How can a small helical protein cover exposed hydrophobic side chains while accommodating the charged groups beside them? That is the problem at this site on the FAD-dependent sensor of blue light from Flavobacteriaceae. Burying nonpolar surface is generally favorable, but taking water away from a charge is costly unless a suitable partner replaces it.

The target sequence: MKPLHTICYISNAKPELSNREIEEVFEVTSHNNNEFDVSGILLYNMGHFFQVIEGEEEHIIDLYENKIKVDPRHEEIFEVYNKATTKPVFLEYDSKFNIVKTEEDLQKIKDYLYNVKTSTSDKLTRLLRPFVLFKDVK

The starting design, a 63-residue minibinder: MTKEELIKEIIYKLFYEAVRDVREAYRENRKGNPSTFFKFKRKVEKVLEQMTEEELKKILEKL

This is the structural model for those sequences.
């Protein structure tokens, strides 16, 4: 079995992105990641993207290095986690990539992560905690 | 609790552990600029400052 890989980052979205452009980022990201068996989450709040991607190592690294890091719609990427893993966090959630738009979406992810009970899932839970203010803030 | 005290408590509960994890990740990897996370924290602070005490109390109750 090929090794799995998980990357988590936060970035600064370009301030000129409209709400429509953010929605397009969500739709294109969700479609592409699900087509290529990338699991994880993407959320946008207060001018910042927070994303976790997880899947086969070669694909995850290529996606991150060649598409995410060079995307002009954000800048100042900070990698919080970038490691190979044998215990994937998101594959059992529903085996797909999830856009987190609402407090309800976020709570479902937090509830799931609480039950995974690994060091990685605990770290993600702590990093997601500040996003409780997610509902409809510009 | 005053509004200022509510905001401080909310920020503490939301960010204390995340800040620790961010600093550790930077020390381990030196990849990227951790100021991105602290800019996010500052924006959360600004949002809380615009809320009413009742809204802040509801947030704190969930933490």
């Amino acid at each position: 079995m090929k090794p799995l890989h998980t990357i988590c980052y936060i970035s600064n979205a370009k301030p000129e992105l409209s709400n429509r452009e953010i929605e397009e980022v969500f739709e294109v990201t969700s479609h592409n990641n699900n087509e290529f068996d990338v699991s994880g989450i993407l959320l946008y709040n207060m001018g910042h993207f927070f994303q976790v991607i997880e899947g086969e190592e070669e694909h995850i690294i290529d996606l991150y290095e060649n598409k995410i890091k060079v995307d002009p719609r954000h800048e100042e990427i900070f990698e919080v986690y970038n490691k190979a893993t044998t215990k994937p966090v998101f594959l059992e959630y529903d085996s797909k990539f999830n856009i987190v738009k609402t407090e309800e979406d976020l709570q479902k992810i937090k509830d799931y992560l609480y039950n995974v009970k690994t060091s990685t899932s605990d770290k993600l839970t702590r990093l997601l905690r500040p996003f409780v203010l997610f509902k409809d803030v510009k | 609790m005053t509004k200022e005290e509510l905001i401080k408590e909310i920020i503490y509960k939301l960010f204390y552990e995340a800040v620790r994890d961010v600093r550790e990740a930077y020390r381990e990897n030196r990849k990227g600029n951790p100021s991105t996370f602290f800019k996010f924290k500052r924006k959360v602070e600004k949002v809380l400052e615009q809320m009413t005490e009742e809204e802040l109390k509801k947030i704190l109750e969930k933490l």

All structures and binding effects here are model predictions, and experiments might show something different. Each round mutates the parent sequence, meaning the best binder design so far, and is judged against it.

## Round 1

Q: What does V22I, in the binder's first helix, do?

A: The score is essentially unchanged. Val22 rests against target Phe78, and the slightly larger isoleucine keeps that contact while reaching target Leu127. The extra reach brings no clear benefit, so the parent sequence keeps valine.

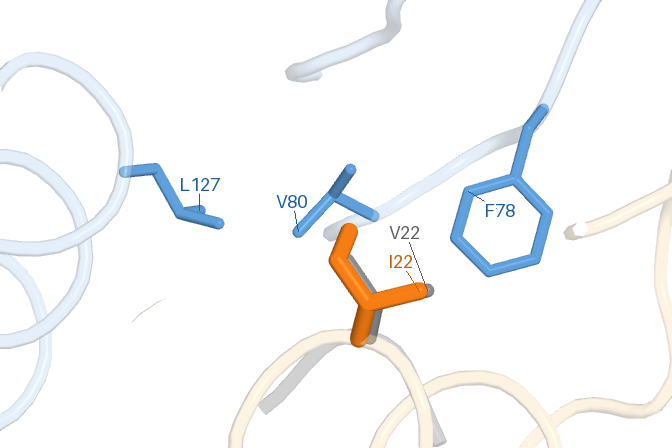
V22I beside target Phe78, Val80 and Leu127, with the old side chain in gray, the new one in orange and target residues in blue. These views use one predicted model apiece and draw its polar contacts as dashes; the text goes by what most predictions agree on, which may be fewer bonds.

## Round 2

Q: How does the design fare with F40D in the second helix?

A: It is predicted to bind far more weakly. Phe40 nestles among target Ile10, Met46, His48, Pro130 and Phe131, whereas aspartate retains only His48. The likely cost is twofold: hydrophobic packing disappears, and a charge enters largely nonpolar surroundings.

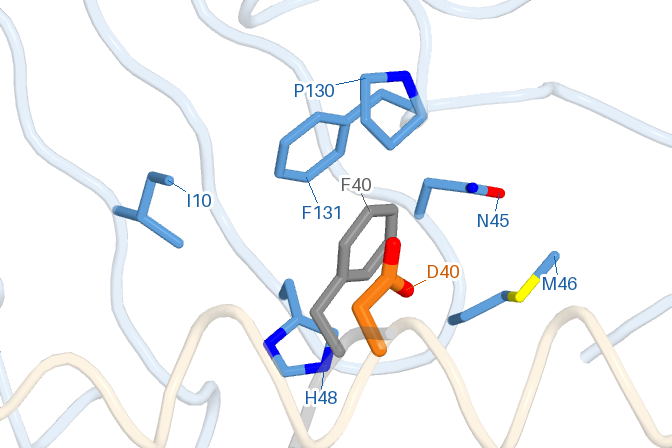
F40D among target Ile10, Met46, His48, Pro130 and Phe131.

## Round 3

Q: What follows from A25R in the first helix?

A: By the score, the variant is inferior. Ala25 touches target Val80. Arginine adds target Phe78 and Tyr81, hydrogen bonds to the target backbone and a salt bridge with target Glu79, while binder Lys43 loses its hydrogen bond to the backbone of target Met46. Perhaps confining and dehydrating the long, charged side chain costs more than its contacts repay.

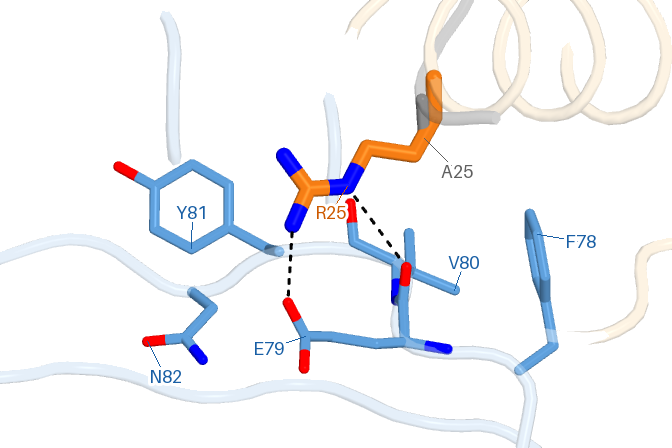
A25R with target Phe78, Glu79, Val80 and Tyr81.

## Round 4

Q: What happens when Y26R in the first helix joins K62R in the third?

A: Predicted binding weakens. Tyr26 lies against target Phe78, but arginine there finds no lasting partner. At binder position 62, either side chain forms a salt bridge with target Glu103. The lost aromatic contact is the likelier cause, although the mutations are not tested separately.

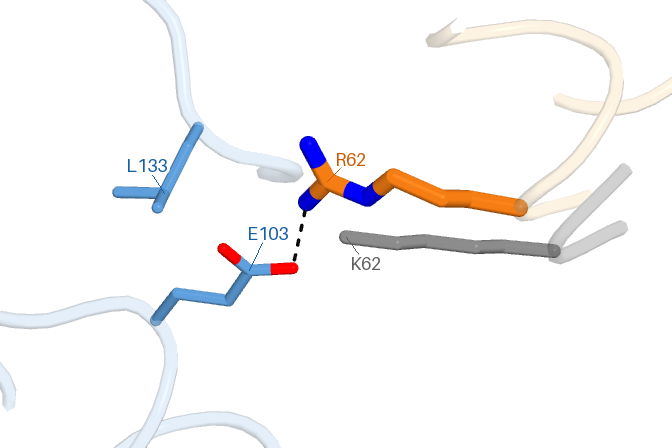
K62R with target Glu103 and Leu133.

## Round 5

Q: How does F15L, in the first helix, compare with the parent sequence?

A: The two are about level by the score. Phe15 sits against target Pro130, which leucine only grazes, and other contacts come and go. The ring seems dispensable here, but the mutation offers no advantage and is not kept.

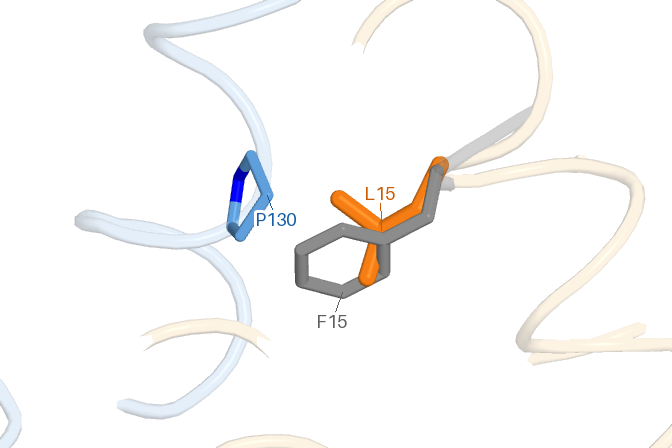
F15L beside target Pro130.

## Round 6

Q: What is the effect of A18H in the first helix?

A: The variant is predicted to bind more weakly. Both side chains touch target Leu127. With histidine, however, binder Glu17 switches its salt bridge from target Arg129 to Arg126, and binder Thr36 loses its backbone hydrogen bond to target His48. The larger, more polar ring may disturb a close fit.

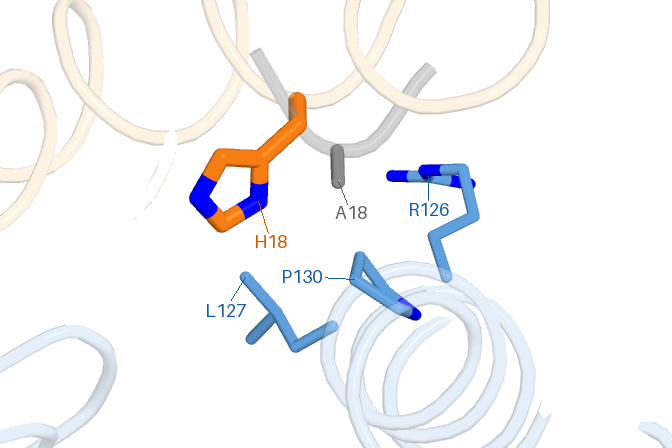
A18H with target Arg126, Leu127 and Pro130.

## Round 7

Q: What comes of pairing D21N in the first helix with F40W in the second?

A: The pair is inferior by the score. Asp21 forms a salt bridge with target Arg126, which neutral asparagine merely brushes. Tryptophan keeps most of the partners of Phe40, giving up target Met46 and gaining a hydrogen bond to target Asn45. The lost charge, the bulkier ring or both could be responsible.

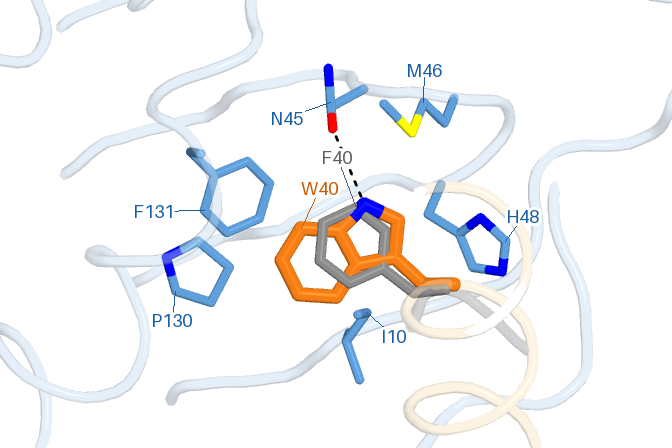
F40W among target Ile10, Asn45, Met46, His48, Pro130 and Phe131.

## Round 8

Q: Where does V22A leave the design?

A: It is expected to bind more weakly. Alanine still touches target Phe78, as valine does, but nearby binder Ala18 loses target Leu127 amid other rearrangements. Since isoleucine is tolerated, position 22 appears to need more hydrophobic bulk than a methyl group supplies.

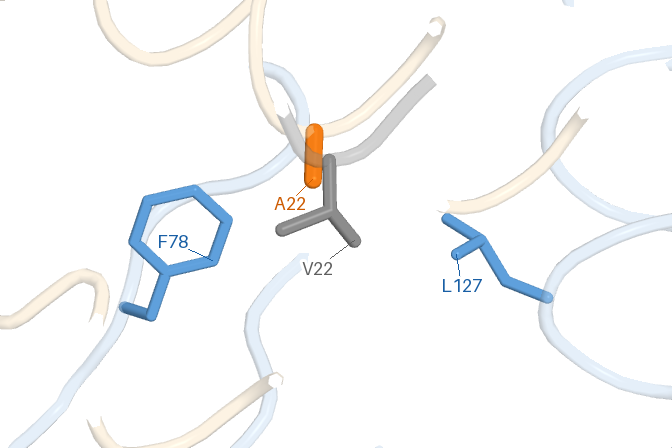
V22A with target Phe78 and Leu127.

## Round 9

Q: What happens when V22I accompanies T36P, near the start of the second helix?

A: This design is predicted to bind more tightly, and both mutations enter the parent sequence. Ile22 reaches target Val80 and Leu127 as well as Phe78. Pro36 gives up the hydrogen bonds that threonine makes to target His48 and Glu76, and lies against target Ile10, Ser11, Asn12 and Glu76.

Because V22I alone makes little difference, the gain probably comes from proline or from the combination. Proline restricts the backbone and often suits the first turn of a helix, where its missing amide hydrogen is not needed.

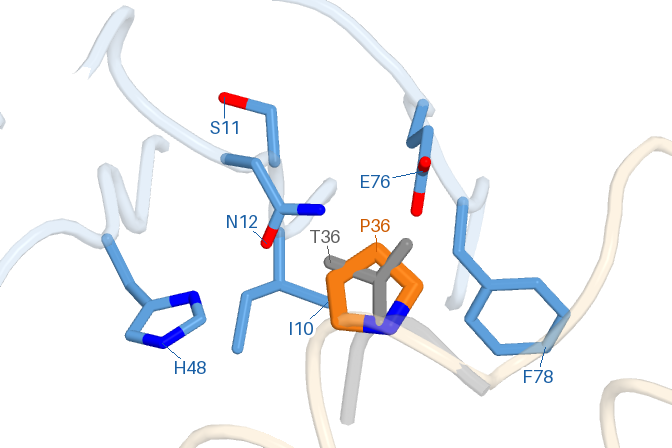
T36P with target Ile10, Ser11, Asn12, His48 and Glu76.

## Round 10

Q: How does the new parent sequence respond to Y26L?

A: The result is far inferior by the score. Leucine touches target Phe78 just as tyrosine does, though binder Ala25 loses that ring and binder Val44 loses target Met46. An aliphatic side chain may be unable to reproduce the fit between two aromatic rings.

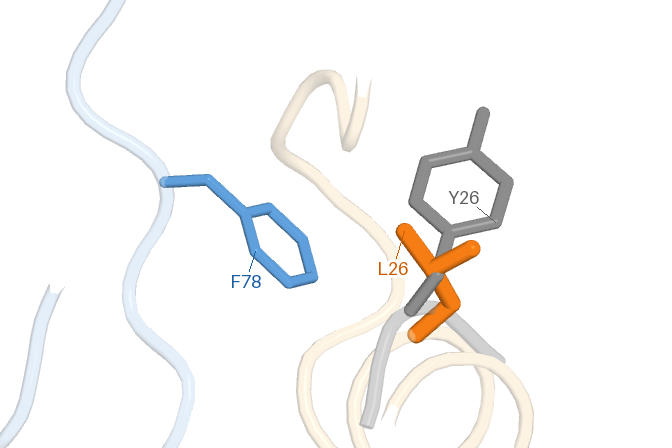
Y26L beside target Phe78.

## Round 11

Q: And what about Y26V?

A: Predicted binding is weaker, although the drop is smaller than with leucine. Valine also maintains contact with target Phe78, and the contacts do not explain why it fares better than leucine. Both results suggest that tyrosine supplies something beyond hydrophobicity, possibly its flat shape.

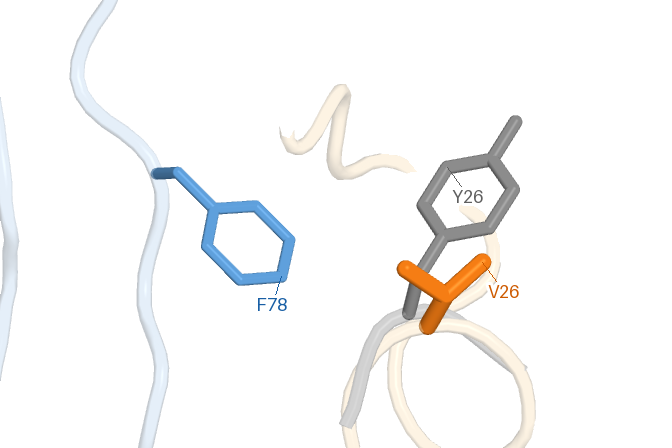
Y26V beside target Phe78.

## Round 12

Q: What do N29S, in the loop after the first helix, and S35A, in the second helix, do together?

A: They make the design far inferior by the score. Asn29 and Ser35 only skim target Glu79 and Glu76, respectively, and neither replacement holds a steady contact. Binder Glu17 also loses its salt bridge to target Arg129, and binder Pro36 leaves target Ile10. Such faint direct contacts hardly explain the large effect; one or both polar residues may help shape the binder's turn.

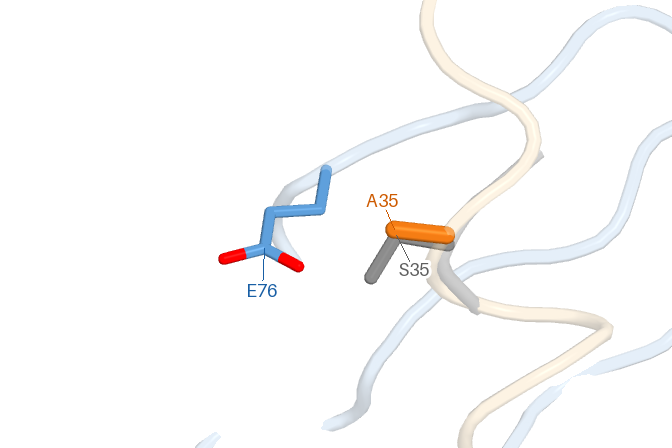
S35A beside target Glu76.

## Round 13

Q: What does G32P do in that loop?

A: The variant is predicted to bind much more weakly. Gly32 grazes target Ile77 and Phe78, while proline presses against Phe78. Meanwhile, the binder's first helix loses contacts with target Phe78, Arg129 and Val132. Glycine permits backbone angles that proline cannot adopt, so a distorted loop is a plausible cause.

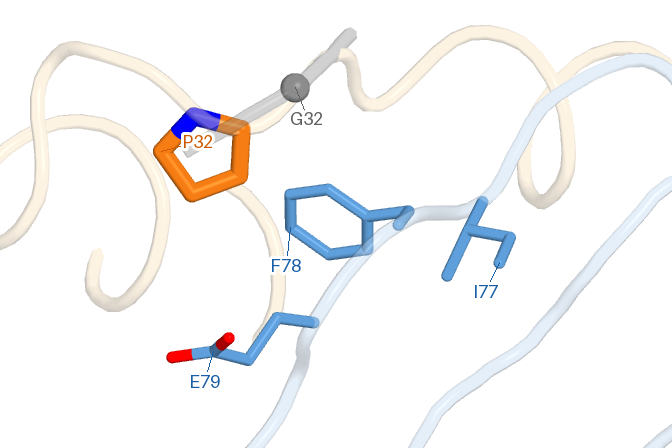
G32P with target Ile77, Phe78 and Glu79.

## Round 14

Q: How do E28M in the first helix and F40I in the second fare together?

A: By the score, they are inferior to the parent sequence. Glu28 scarcely reaches the target, whereas methionine meets target Glu79, Val80 and Tyr81. Isoleucine at position 40 keeps target Met46, His48 and Phe131 but loses Asn45 and Pro130. Poorer filling of this patch may outweigh the methionine contacts, though neither mutation is tested alone.

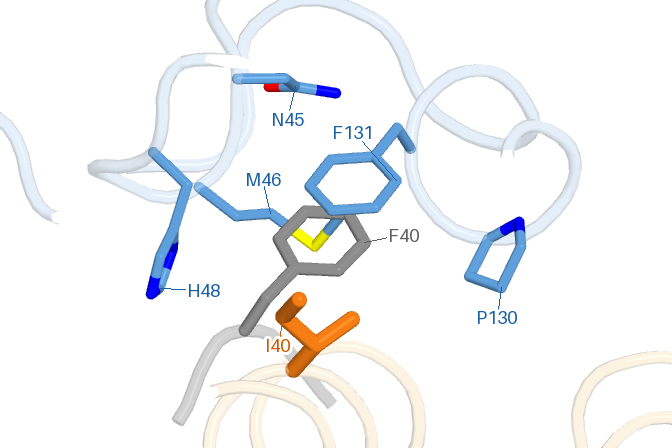
F40I among target Asn45, Met46, His48, Pro130 and Phe131.

## Round 15

Q: What results from I22D together with the loop mutation N33M?

A: The design is far inferior by the score, and its placement on the target cannot be predicted reliably. In the parent sequence, Ile22 contacts target Phe78, Val80 and Leu127, while Asn33 only brushes Phe78. A charge among those hydrophobic residues is the natural suspect, but N33M may contribute.

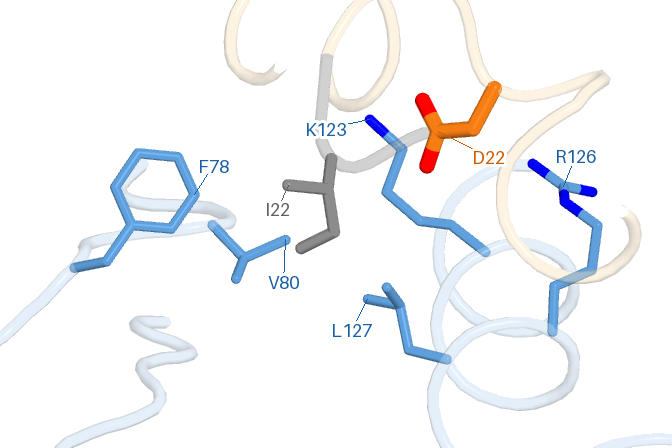
I22D, with the variant laid onto the parent sequence's pose, near target Phe78, Val80 and Leu127.

## Round 16

Q: What is the effect of P34Y, just before the second helix?

A: Predicted binding becomes much weaker. Tyrosine touches target Phe78, as proline does, but the binder shifts on the target, with binder Ala18 losing target Leu127 and binder Glu17 losing its salt bridge to target Arg129. The compact, rigid proline may help hold the helices in position.

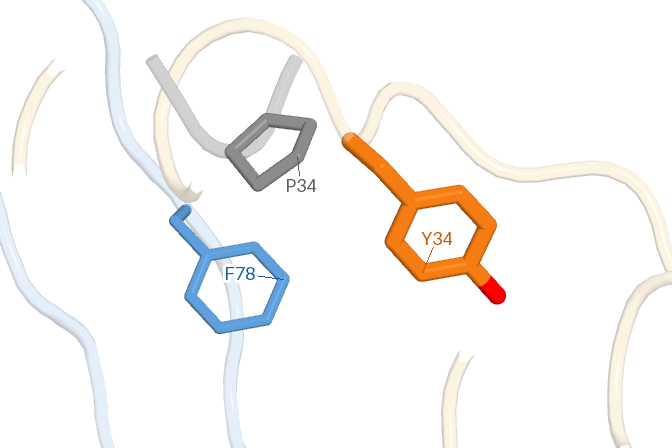
P34Y beside target Phe78.

## Round 17

Q: How does the design fare with L14A in the first helix?

A: It is superior by the score and becomes the parent sequence. Leu14 lies against target Arg129, Pro130 and Val132, all of which alanine hardly reaches. However, binder Met51, Ile59 and Lys62 gain packing against target Leu133, Val132 and Glu103, respectively. Removing bulk may let the later part of the binder settle closer.

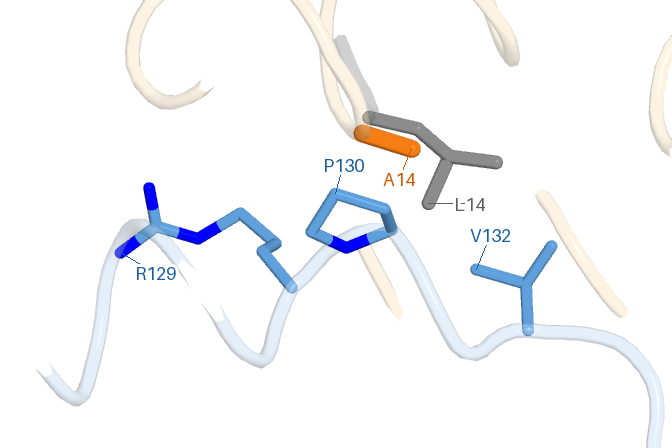
L14A with target Arg129, Pro130 and Val132.

## Round 18

Q: What does V44A do in the second helix?

A: The variant is predicted to bind far more weakly, so valine stays. Val44 contacts target Met46 and Leu133, while alanine only grazes Met46. Binder Val47 and Met51 lose target Leu133 too, suggesting that valine supports a whole hydrophobic cluster.

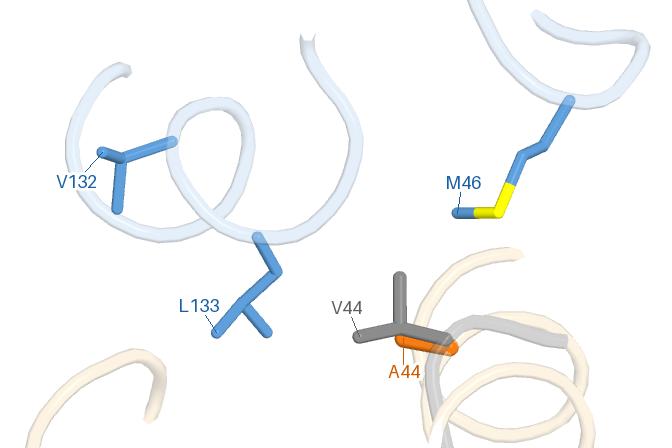
V44A with target Met46, Val132 and Leu133.

## What the target wants

The best design comes from round 17. It carries L14A, V22I and T36P, and is far superior to the starting design by the score.

Its sequence: MTKEELIKEIIYKAFYEAVRDIREAYRENRKGNPSPFFKFKRKVEKVLEQMTEEELKKILEKL

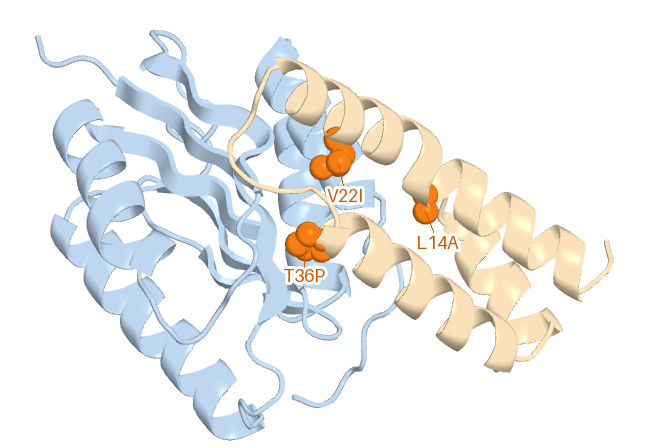
The final complex, with the target in pale blue, the binder in pale orange and the side chains changed by L14A, V22I and T36P as orange spheres.

The predictions favor a binder that covers two hydrophobic areas. Around target Phe78, Val80 and Leu127, they prefer a branched nonpolar side chain at binder position 22, tyrosine at 26 and small residues at 18 and 25. Around target Met46, Pro130, Phe131 and Leu133, they prefer phenylalanine at binder position 40 and the bulk of valine at 44, with alanine at 14 apparently leaving room for a closer approach.

Between these areas, the predictions favor binder Gly32 and Pro34, keeping the pair Asn29 and Ser35, and Pro36 in the company of Ile22. The best design also matches binder Glu17, Asp21 and Lys62 with target Arg129, Arg126 and Glu103, though no round isolates the worth of these salt bridges.

The predictions argue against putting charges into the hydrophobic areas, trimming binder positions 22 or 44 to alanine, and replacing the loop's glycine or proline. Added contacts alone are a poor guide: a mutation seems to help when the rest of the interface can settle around it.